Shaping a nanobody against a bacterial nucleotidyl transferase domain protein

The target is a bacterial polymerase nucleotidyl transferase domain-containing protein, possibly just one domain of it. The site is a helical surface that mixes charged, polar and hydrophobic side chains.

Target sequence: MDVRTVIDGMNRNLKLRFSDYRGVYFFGSRQRGDFQEDSDYDLVFVFDGKPDWRKEDQIRDIVYQHALEYDVIIDGKYYAQDEIEHYRTPFCEIVYKEGKFYGV

Starting nanobody sequence: QVQLQESGGGLVQPGGSLRLSCAASGSISSFFSVGWYRQPPGKQREWVATIYNTGFLLYADSVKGRFAISRDNAKNTVYLQMNDLKPEDTAVYYCNAENREGESWGQGTQVTVSS

Here is the predicted structure of the unmutated complex.
Amino acid sequence: MDVRTVIDGMNRNLKLRFSDYRGVYFFGSRQRGDFQEDSDYDLVFVFDGKPDWRKEDQIRDIVYQHALEYDVIIDGKYYAQDEIEHYRTPFCEIVYKEGKFYGV
Amino acid sequence: QVQLQESGGGLVQPGGSLRLSCAASGSISSFFSVGWYRQPPGKQREWVATIYNTGFLLYADSVKGRFAISRDNAKNTVYLQMNDLKPEDTAVYYCNAENREGESWGQGTQVTVSS
């Protein structure tokens, strides 16, 4: 499975639905290549502002439909661009420094 | 490759109903998703509703409870039932279908809600 295919589909879908969607970071063991075959795809979806819980539910549903279509397991998180770029948490710093960004 | 054609638009009074159709030139069951988008006068295109190949339905907040999306695979058609229409629903409505290889758009159908 080419992760780029899954990411391209989600990027297209999310951009069409949410004008403030900016792209996704791919990180974790699958990005590093030290994963087990049943490992999740670790993804951080980036928006201009942090989605409220209703918007996050819609995003989560969209991501789940893609996970089903491509037969993958996605561990998705949702952040504002500013949170990642300014290292709001140690997690944000790891994502920014070690992840690969696929923008829209 | 696949061509989409919207129909069913028109002029309707506030509170009225319309049913839009999106007919595909090929098998609609081959798409991962089919959705409706709209472009109000002078505004950017915005998402309205989507039906996935799993049957899962998703709606924008502004239309939830008033609009219903459905699919008839035998007719290769997706429908948008629009109830309790409001002036702010005035827009050109577009059908979009997506699979792993890309997306297709229809030409659009005008919906005007005016008293």

Every structure and outcome here is computed, and none rests on a binding measurement. Residues are numbered sequentially along each chain, not by an antibody scheme. Each design is made from, and compared with, the best so far, called the incumbent.

Can you tell whether Phe32Tyr, Tyr52Gln, Leu58Tyr and Glu103Trp together improve or worsen predicted binding? They worsen it greatly. In the incumbent, Phe32 lies against target Gln65, His66 and Glu69, while Tyr52 hydrogen-bonds to target Arg17 and rests on Gln65. Leu58 meets target Ile62, and Glu103 meets target Arg12. The variant has no reliable pose, and no single replacement can be blamed.

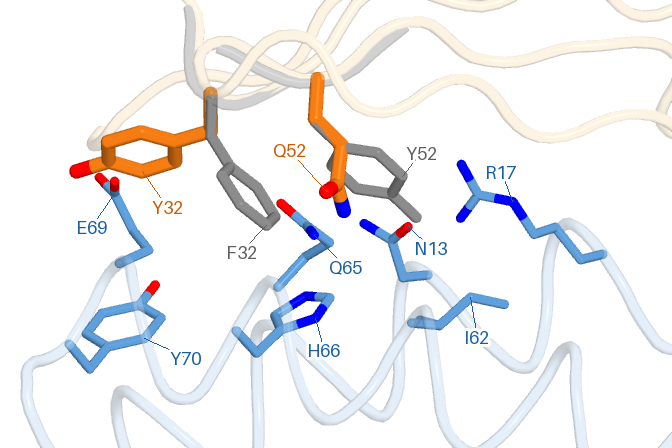
Phe32Tyr and Tyr52Gln overlaid on the incumbent's pose near target Arg17 and Gln65, with old side chains gray, new ones orange and target residues blue. Dashes in these pictures mark polar contacts in a single prediction; the text goes by what most predictions agree on, which may be fewer bonds.

Do Phe32Asn, Asn53Ile, Phe56Thr and Glu98Thr improve complementarity with the target? No, predicted binding is far worse, with no dependable pose. Asn53 normally hydrogen-bonds to target Glu69, Glu98 forms a salt bridge with target Arg12, and both phenylalanines press on target Gln65. Losing rings and polar partners together is a plausible cause.

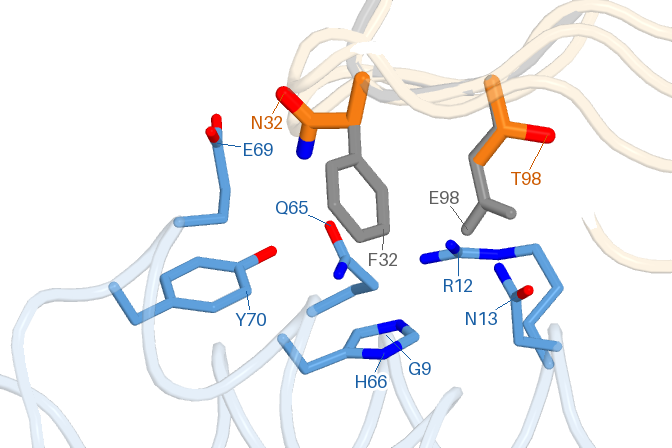
Phe32Asn and Glu98Thr overlaid on the incumbent's pose near target Arg12, Asn13 and His66.

Does Thr54Met help, hurt or make no difference? It hurts badly in the prediction. Thr54 hydrogen-bonds to target Gln65, whereas the variant cannot be placed with confidence. Methionine is longer and has no hydroxyl, so either crowding or the lost bond could be responsible.

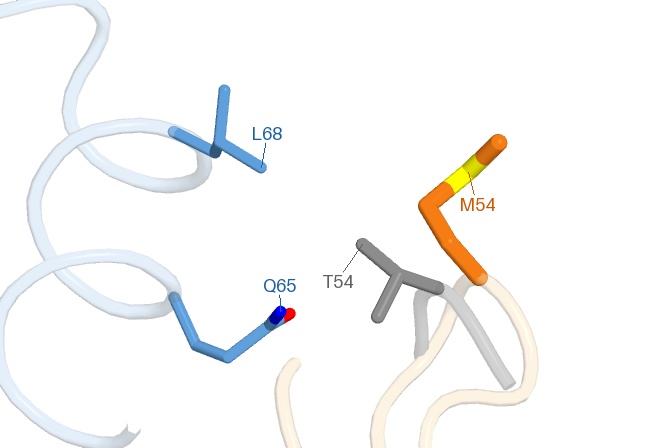
Thr54Met beside target Gln65 and Leu68.

Is the design with Leu58Tyr and Tyr59Thr predicted to be the better binder? No, it is predicted worse. Binder position 58 leaves target Ile62 to lie on Asp61 and Gln65, hydrogen-bonding to the latter. Binder position 59 loses its backbone hydrogen bond to target Gln58. Nearby, Thr50 and Tyr52 release target Arg17 and Phe56 leaves target Asp61, losses that seem to outweigh the gain.

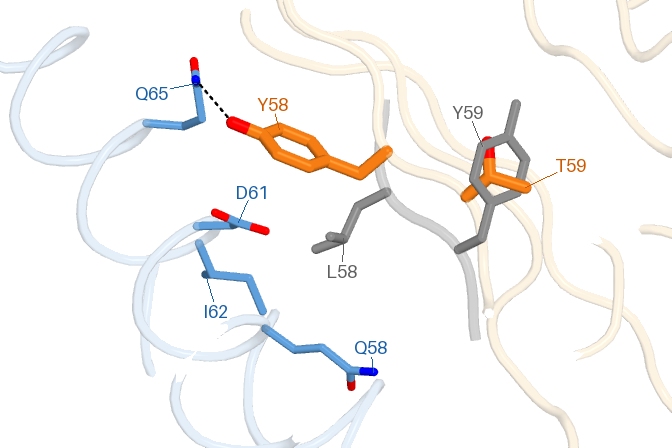
Leu58Tyr and Tyr59Thr with target Gln58, Asp61, Ile62 and Gln65.

Do Tyr52Ile and Asn96Pro bring a gain in affinity? No, predicted affinity falls sharply, and the pose is uncertain. Isoleucine cannot make the tyrosine's hydrogen bond to target Arg17. Asn96 only grazes target Leu16, but proline might distort the base of the binder's CDR3 loop.

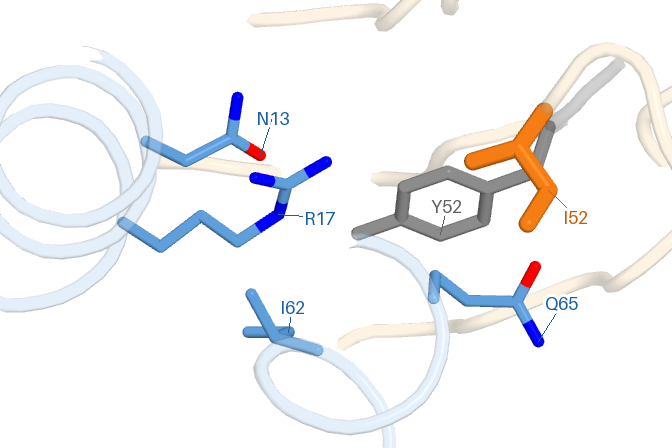
Tyr52Ile overlaid on the incumbent's pose near target Arg17, Ile62 and Gln65.

Can you tell whether Ser33Gln, Leu58Gln, Glu98Phe and Gly102Asp improve or worsen predicted binding? They improve it, and this design becomes the incumbent. Gln33 hydrogen-bonds to target Asn13, which serine hardly reaches. Binder Gln58 exchanges contact with target Ile62 for hydrogen bonds to target Arg17 and Gln58, including the latter's backbone. Phe98 gives up glutamate's salt bridge to target Arg12 and hydrogen bond to Asn13, lying instead across both and Leu16. Asp102 brushes target Arg12, where glycine has no steady contact.

Meanwhile, Thr50 and Tyr52 lose their bonds to target Arg17, and Glu103 slips off target Arg12. The new bonds and ring contacts appear to more than compensate, though the credit belongs to the group.

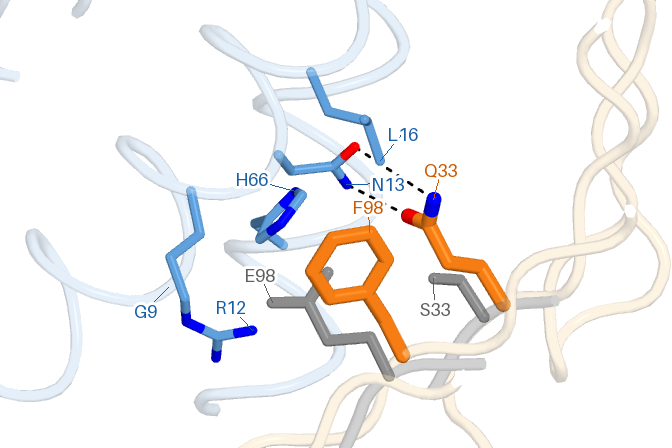
Glu98Phe and Ser33Gln with target Arg12, Asn13 and Leu16.

Do Gln33His, Asn53His, Phe56Asn and Arg100Tyr improve the fit? No, predicted binding worsens and the pose changes. Arg100 forms a salt bridge with target Glu69, bonds to its backbone and rests on Tyr70, whereas tyrosine only skims target Asp61 and Gln65. Binder position 33 switches from target Asn13 to Asp61, position 53 from Glu69 to a faint touch on Leu68, and position 56 from Asp61 and Gln65 to Tyr64. Losing the hold on target Glu69 may allow this rearrangement.

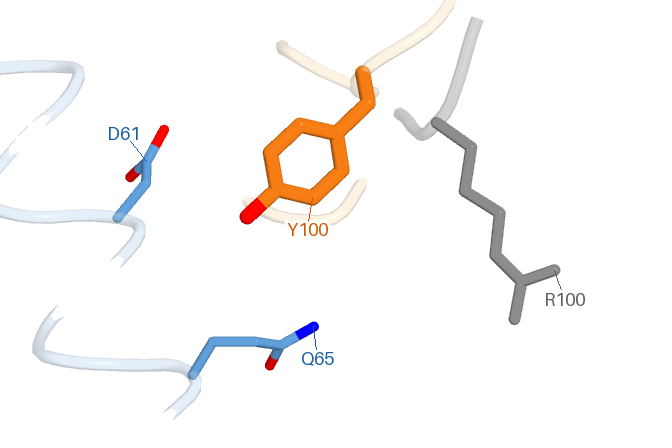
Arg100Tyr near target Asp61 and Gln65, with the old binder overlaid on the new pose.

How would you rate Tyr52Arg, Phe98Trp, Arg100His and Glu101Asp: helpful, harmful or neutral? They are predicted to be very harmful, leaving no trustworthy pose. Arg52 would bring positive charge near target Arg17, tryptophan may crowd the place Phe98 occupies, and histidine is unlikely to keep the salt bridge to target Glu69. Glu101 has only a faint contact with target Arg12 to lose.

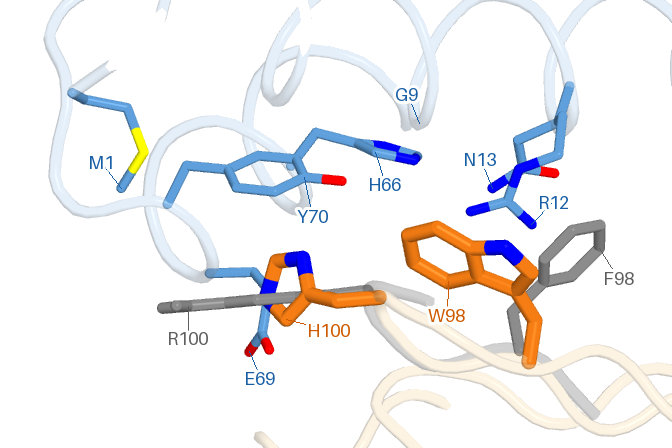
Arg100His and Phe98Trp overlaid on the incumbent's pose near target Arg12, Glu69 and Tyr70.

Is the design with Gln33Glu and Tyr52Leu expected to bind better? No, it is predicted worse. Glu33 trades the hydrogen bond to target Asn13 for a salt bridge with Arg12, and Leu52 keeps contact with target Gln65. However, the pose shifts: binder Gln58 gains target Asn13 but loses Arg17 and the backbone of target Gln58, and binder Lys64 approaches the like-charged target Arg17. A new salt bridge need not mean a better interface.

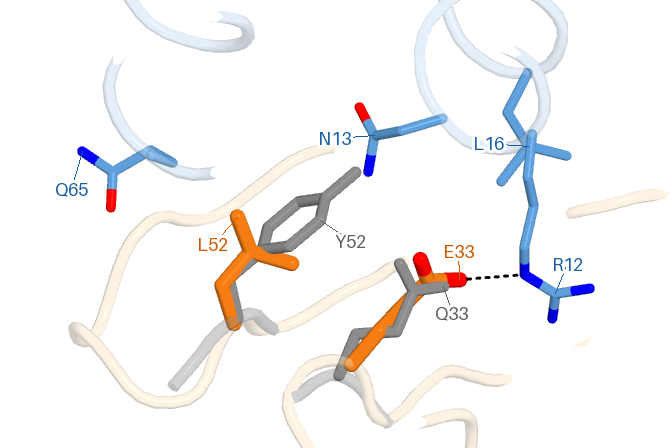
Gln33Glu and Tyr52Leu near target Arg12, Asn13 and Gln65, with the old binder overlaid on the new pose.

Is the binder's Gln58Asn a gain-of-affinity replacement? No, it reduces predicted affinity. Asparagine still bonds to target Arg17 but takes Asp61 in place of target Gln58, which binder Trp47 and Tyr59 also release. Although Glu103 gains a salt bridge with target Arg12, the shorter amide seems unable to hold its own end of the interface together.

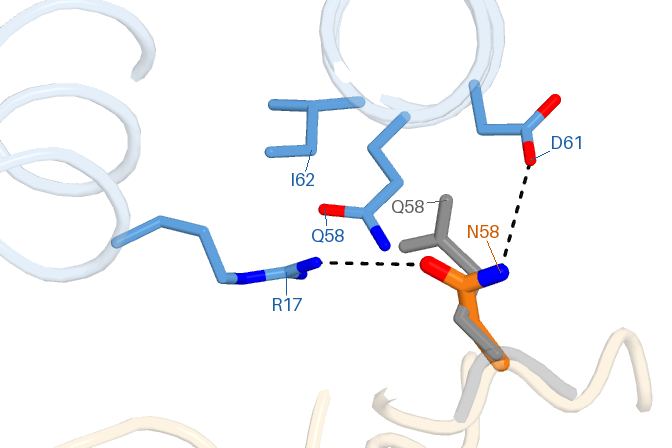
Binder Gln58Asn with target Arg17, Gln58 and Asp61.

Can you tell whether Tyr52Asn with Phe56Ser improves or worsens predicted binding? It worsens it greatly, and no convincing pose emerges. Both original rings lie on target Gln65, and Phe56 also covers target Asp61. Small polar side chains probably leave that surface bare.

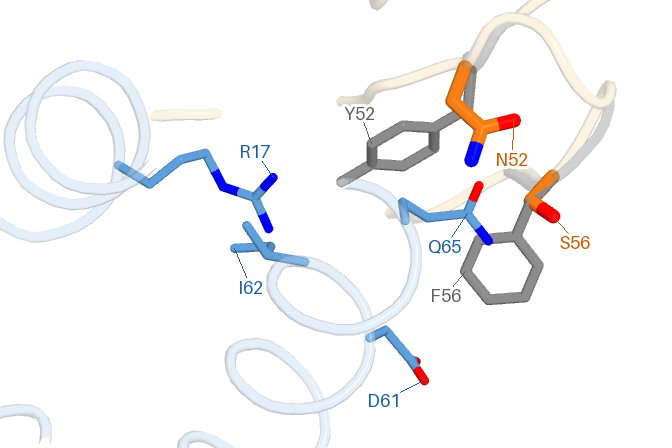
Tyr52Asn and Phe56Ser overlaid on the incumbent's pose near target Arg17, Asp61 and Gln65.

Do Phe32Gln, Tyr52Ile, Phe98Arg and Glu101Tyr improve complementarity? No, computed binding is far worse and the pose is unresolved. The design removes rings from target Gln65 and from the patch around target Arg12, which might also repel the incoming Arg98. The part played by Tyr101 is unclear.

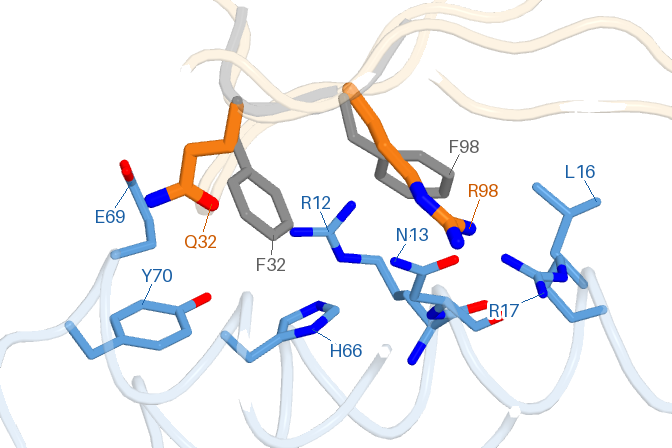
Phe98Arg and Phe32Gln overlaid on the incumbent's pose near target Arg12, Leu16 and His66.

Do Phe56Ile, Arg100Met, Glu101Asn and Glu103Lys help, hurt or change nothing? They hurt predicted binding severely, with no reliable placement. Besides removing the ring on target Asp61 and Gln65, they take away the charged partner of target Glu69 and make the loop less acidic beside target Arg12. Poorer charge matching may contribute.

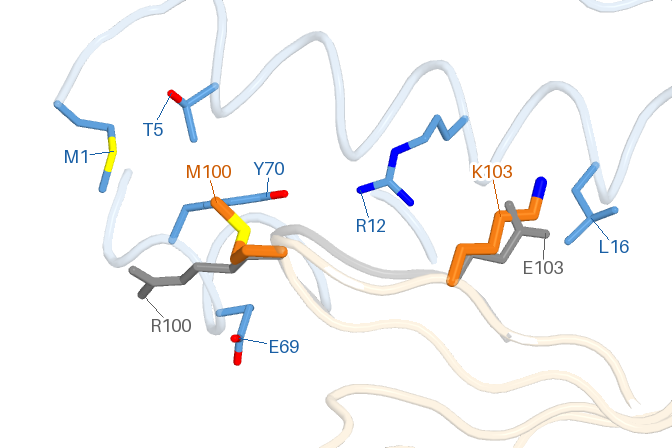
Arg100Met and Glu103Lys overlaid on the incumbent's pose near target Arg12, Glu69 and Tyr70.

Is the design with Gln33Ala, Asn53Ser, Phe56Leu and Gln58Leu predicted to bind better? No, it is predicted far worse, and its pose is doubtful. The replaced amides hydrogen-bond to target Asn13, Glu69, Arg17 and Gln58. Alanine and leucine side chains cannot do that, and serine may be too short.

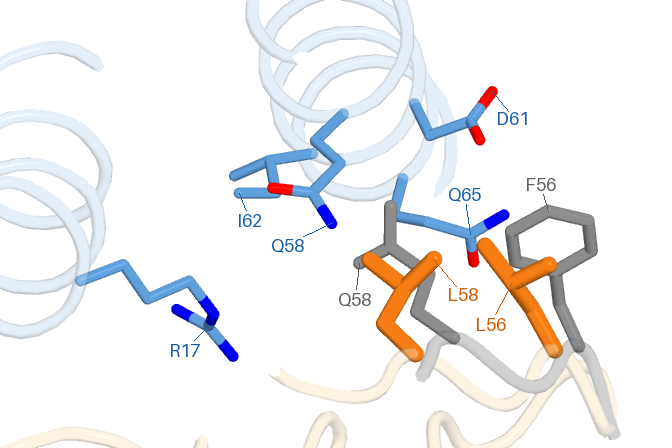
Binder Gln58Leu and Phe56Leu with target Arg17, Gln58, Asp61 and Gln65.

Is Glu103Asp a gain-of-affinity replacement? Yes, predicted affinity improves, making this the incumbent. Glutamate only grazes target Arg12, whereas aspartate forms a salt bridge with it. The shorter side chain seems to position the same charge better, even though Phe98 loses contact with target Leu16.

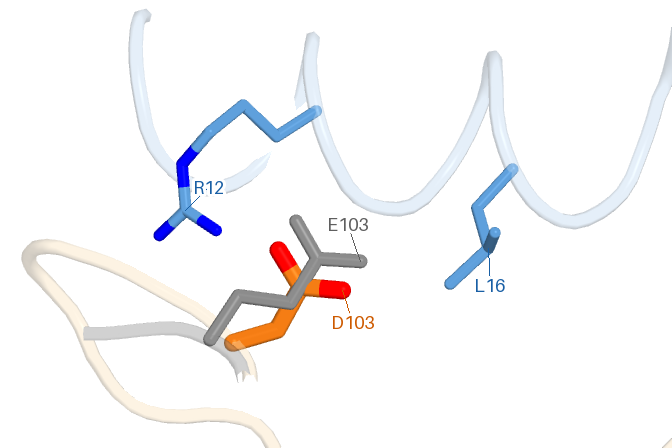
Glu103Asp with target Arg12 and Leu16.

Can you tell whether Phe56Leu alone improves or worsens predicted binding? It worsens it. Leucine still lies on target Asp61 and Gln65, while Thr54 and Arg100 add contact with target Gln65 and Glu69 respectively. The contacts do not explain the decline, though a flat ring may suit this surface better.

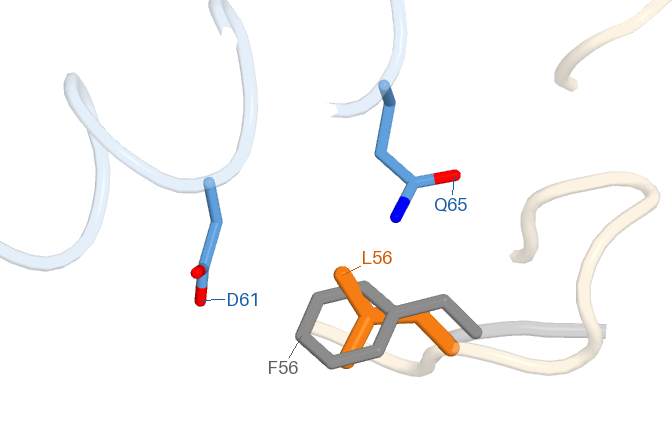
Phe56Leu with target Asp61 and Gln65.

Do Phe31Leu and Asn99Ser improve the fit? Yes, predicted binding improves, and both are kept. Binder position 31 has no steady target contact before or after, and position 99 retains its backbone hydrogen bond to target Arg12. Elsewhere, Phe98 regains target Leu16, Arg100 settles against target Glu69, and the Asp102 backbone bonds to target Arg12. The effect looks indirect, perhaps through loop shape, and cannot be assigned to either replacement.

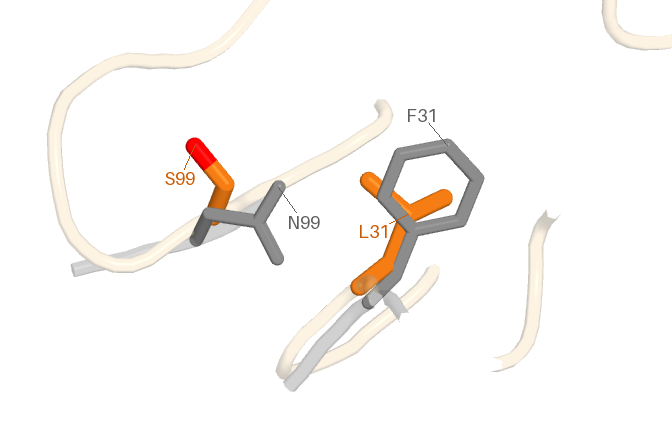
Asn99Ser and Phe31Leu, with no target residue close enough to be drawn.

This design is the overall best, with a confidently modelled interface and far better predicted binding than the start. It carries Phe31Leu, Ser33Gln, Leu58Gln, Glu98Phe, Asn99Ser, Gly102Asp and Glu103Asp.

Final sequence: QVQLQESGGGLVQPGGSLRLSCAASGSISSLFQVGWYRQPPGKQREWVATIYNTGFLQYADSVKGRFAISRDNAKNTVYLQMNDLKPEDTAVYYCNAFSREDDSWGQGTQVTVSS

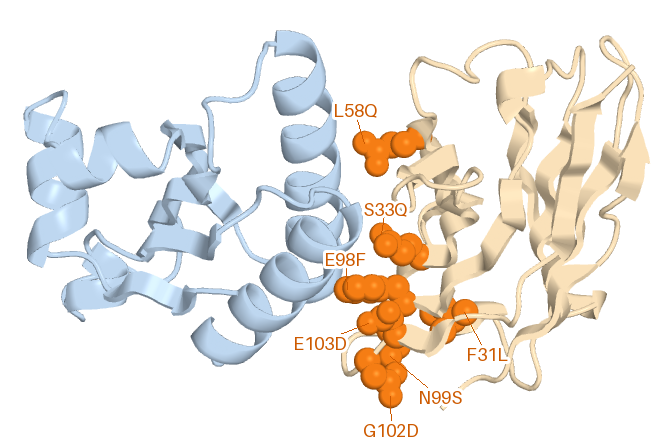
The final complex, with the target pale blue, the binder pale orange and side chains that differ from the start as orange spheres.

Against this target, the predictions favor aromatic rings surrounded by polar groups of suitable reach. Binder Phe32, Tyr52 and Phe56 gather around target Gln65, and Phe98 covers target Arg12, Asn13, Leu16 and His66. Of these rings, only Phe56 is tested alone. The unchanged framework adds Tyr37 and Trp105 on target Leu16, and Trp47 on target Arg17 and Gln58.

For polar contacts, the predictions favor binder Gln33 for target Asn13, Asn53 for target Glu69, Thr54 for target Gln65, and binder Gln58 for target Arg17 and Gln58. Opposite charges pair Arg100 with target Glu69 and Asp103 with target Arg12, which the CDR3 backbone also holds. Length matters in both directions, since glutamine beats asparagine at binder position 58 while aspartate beats glutamate at 103. The predictions disfavor methionine at binder position 54, leucine at 56, and combinations that strip away the contacting rings, remove Arg100 or put positive charge beside the target's arginines.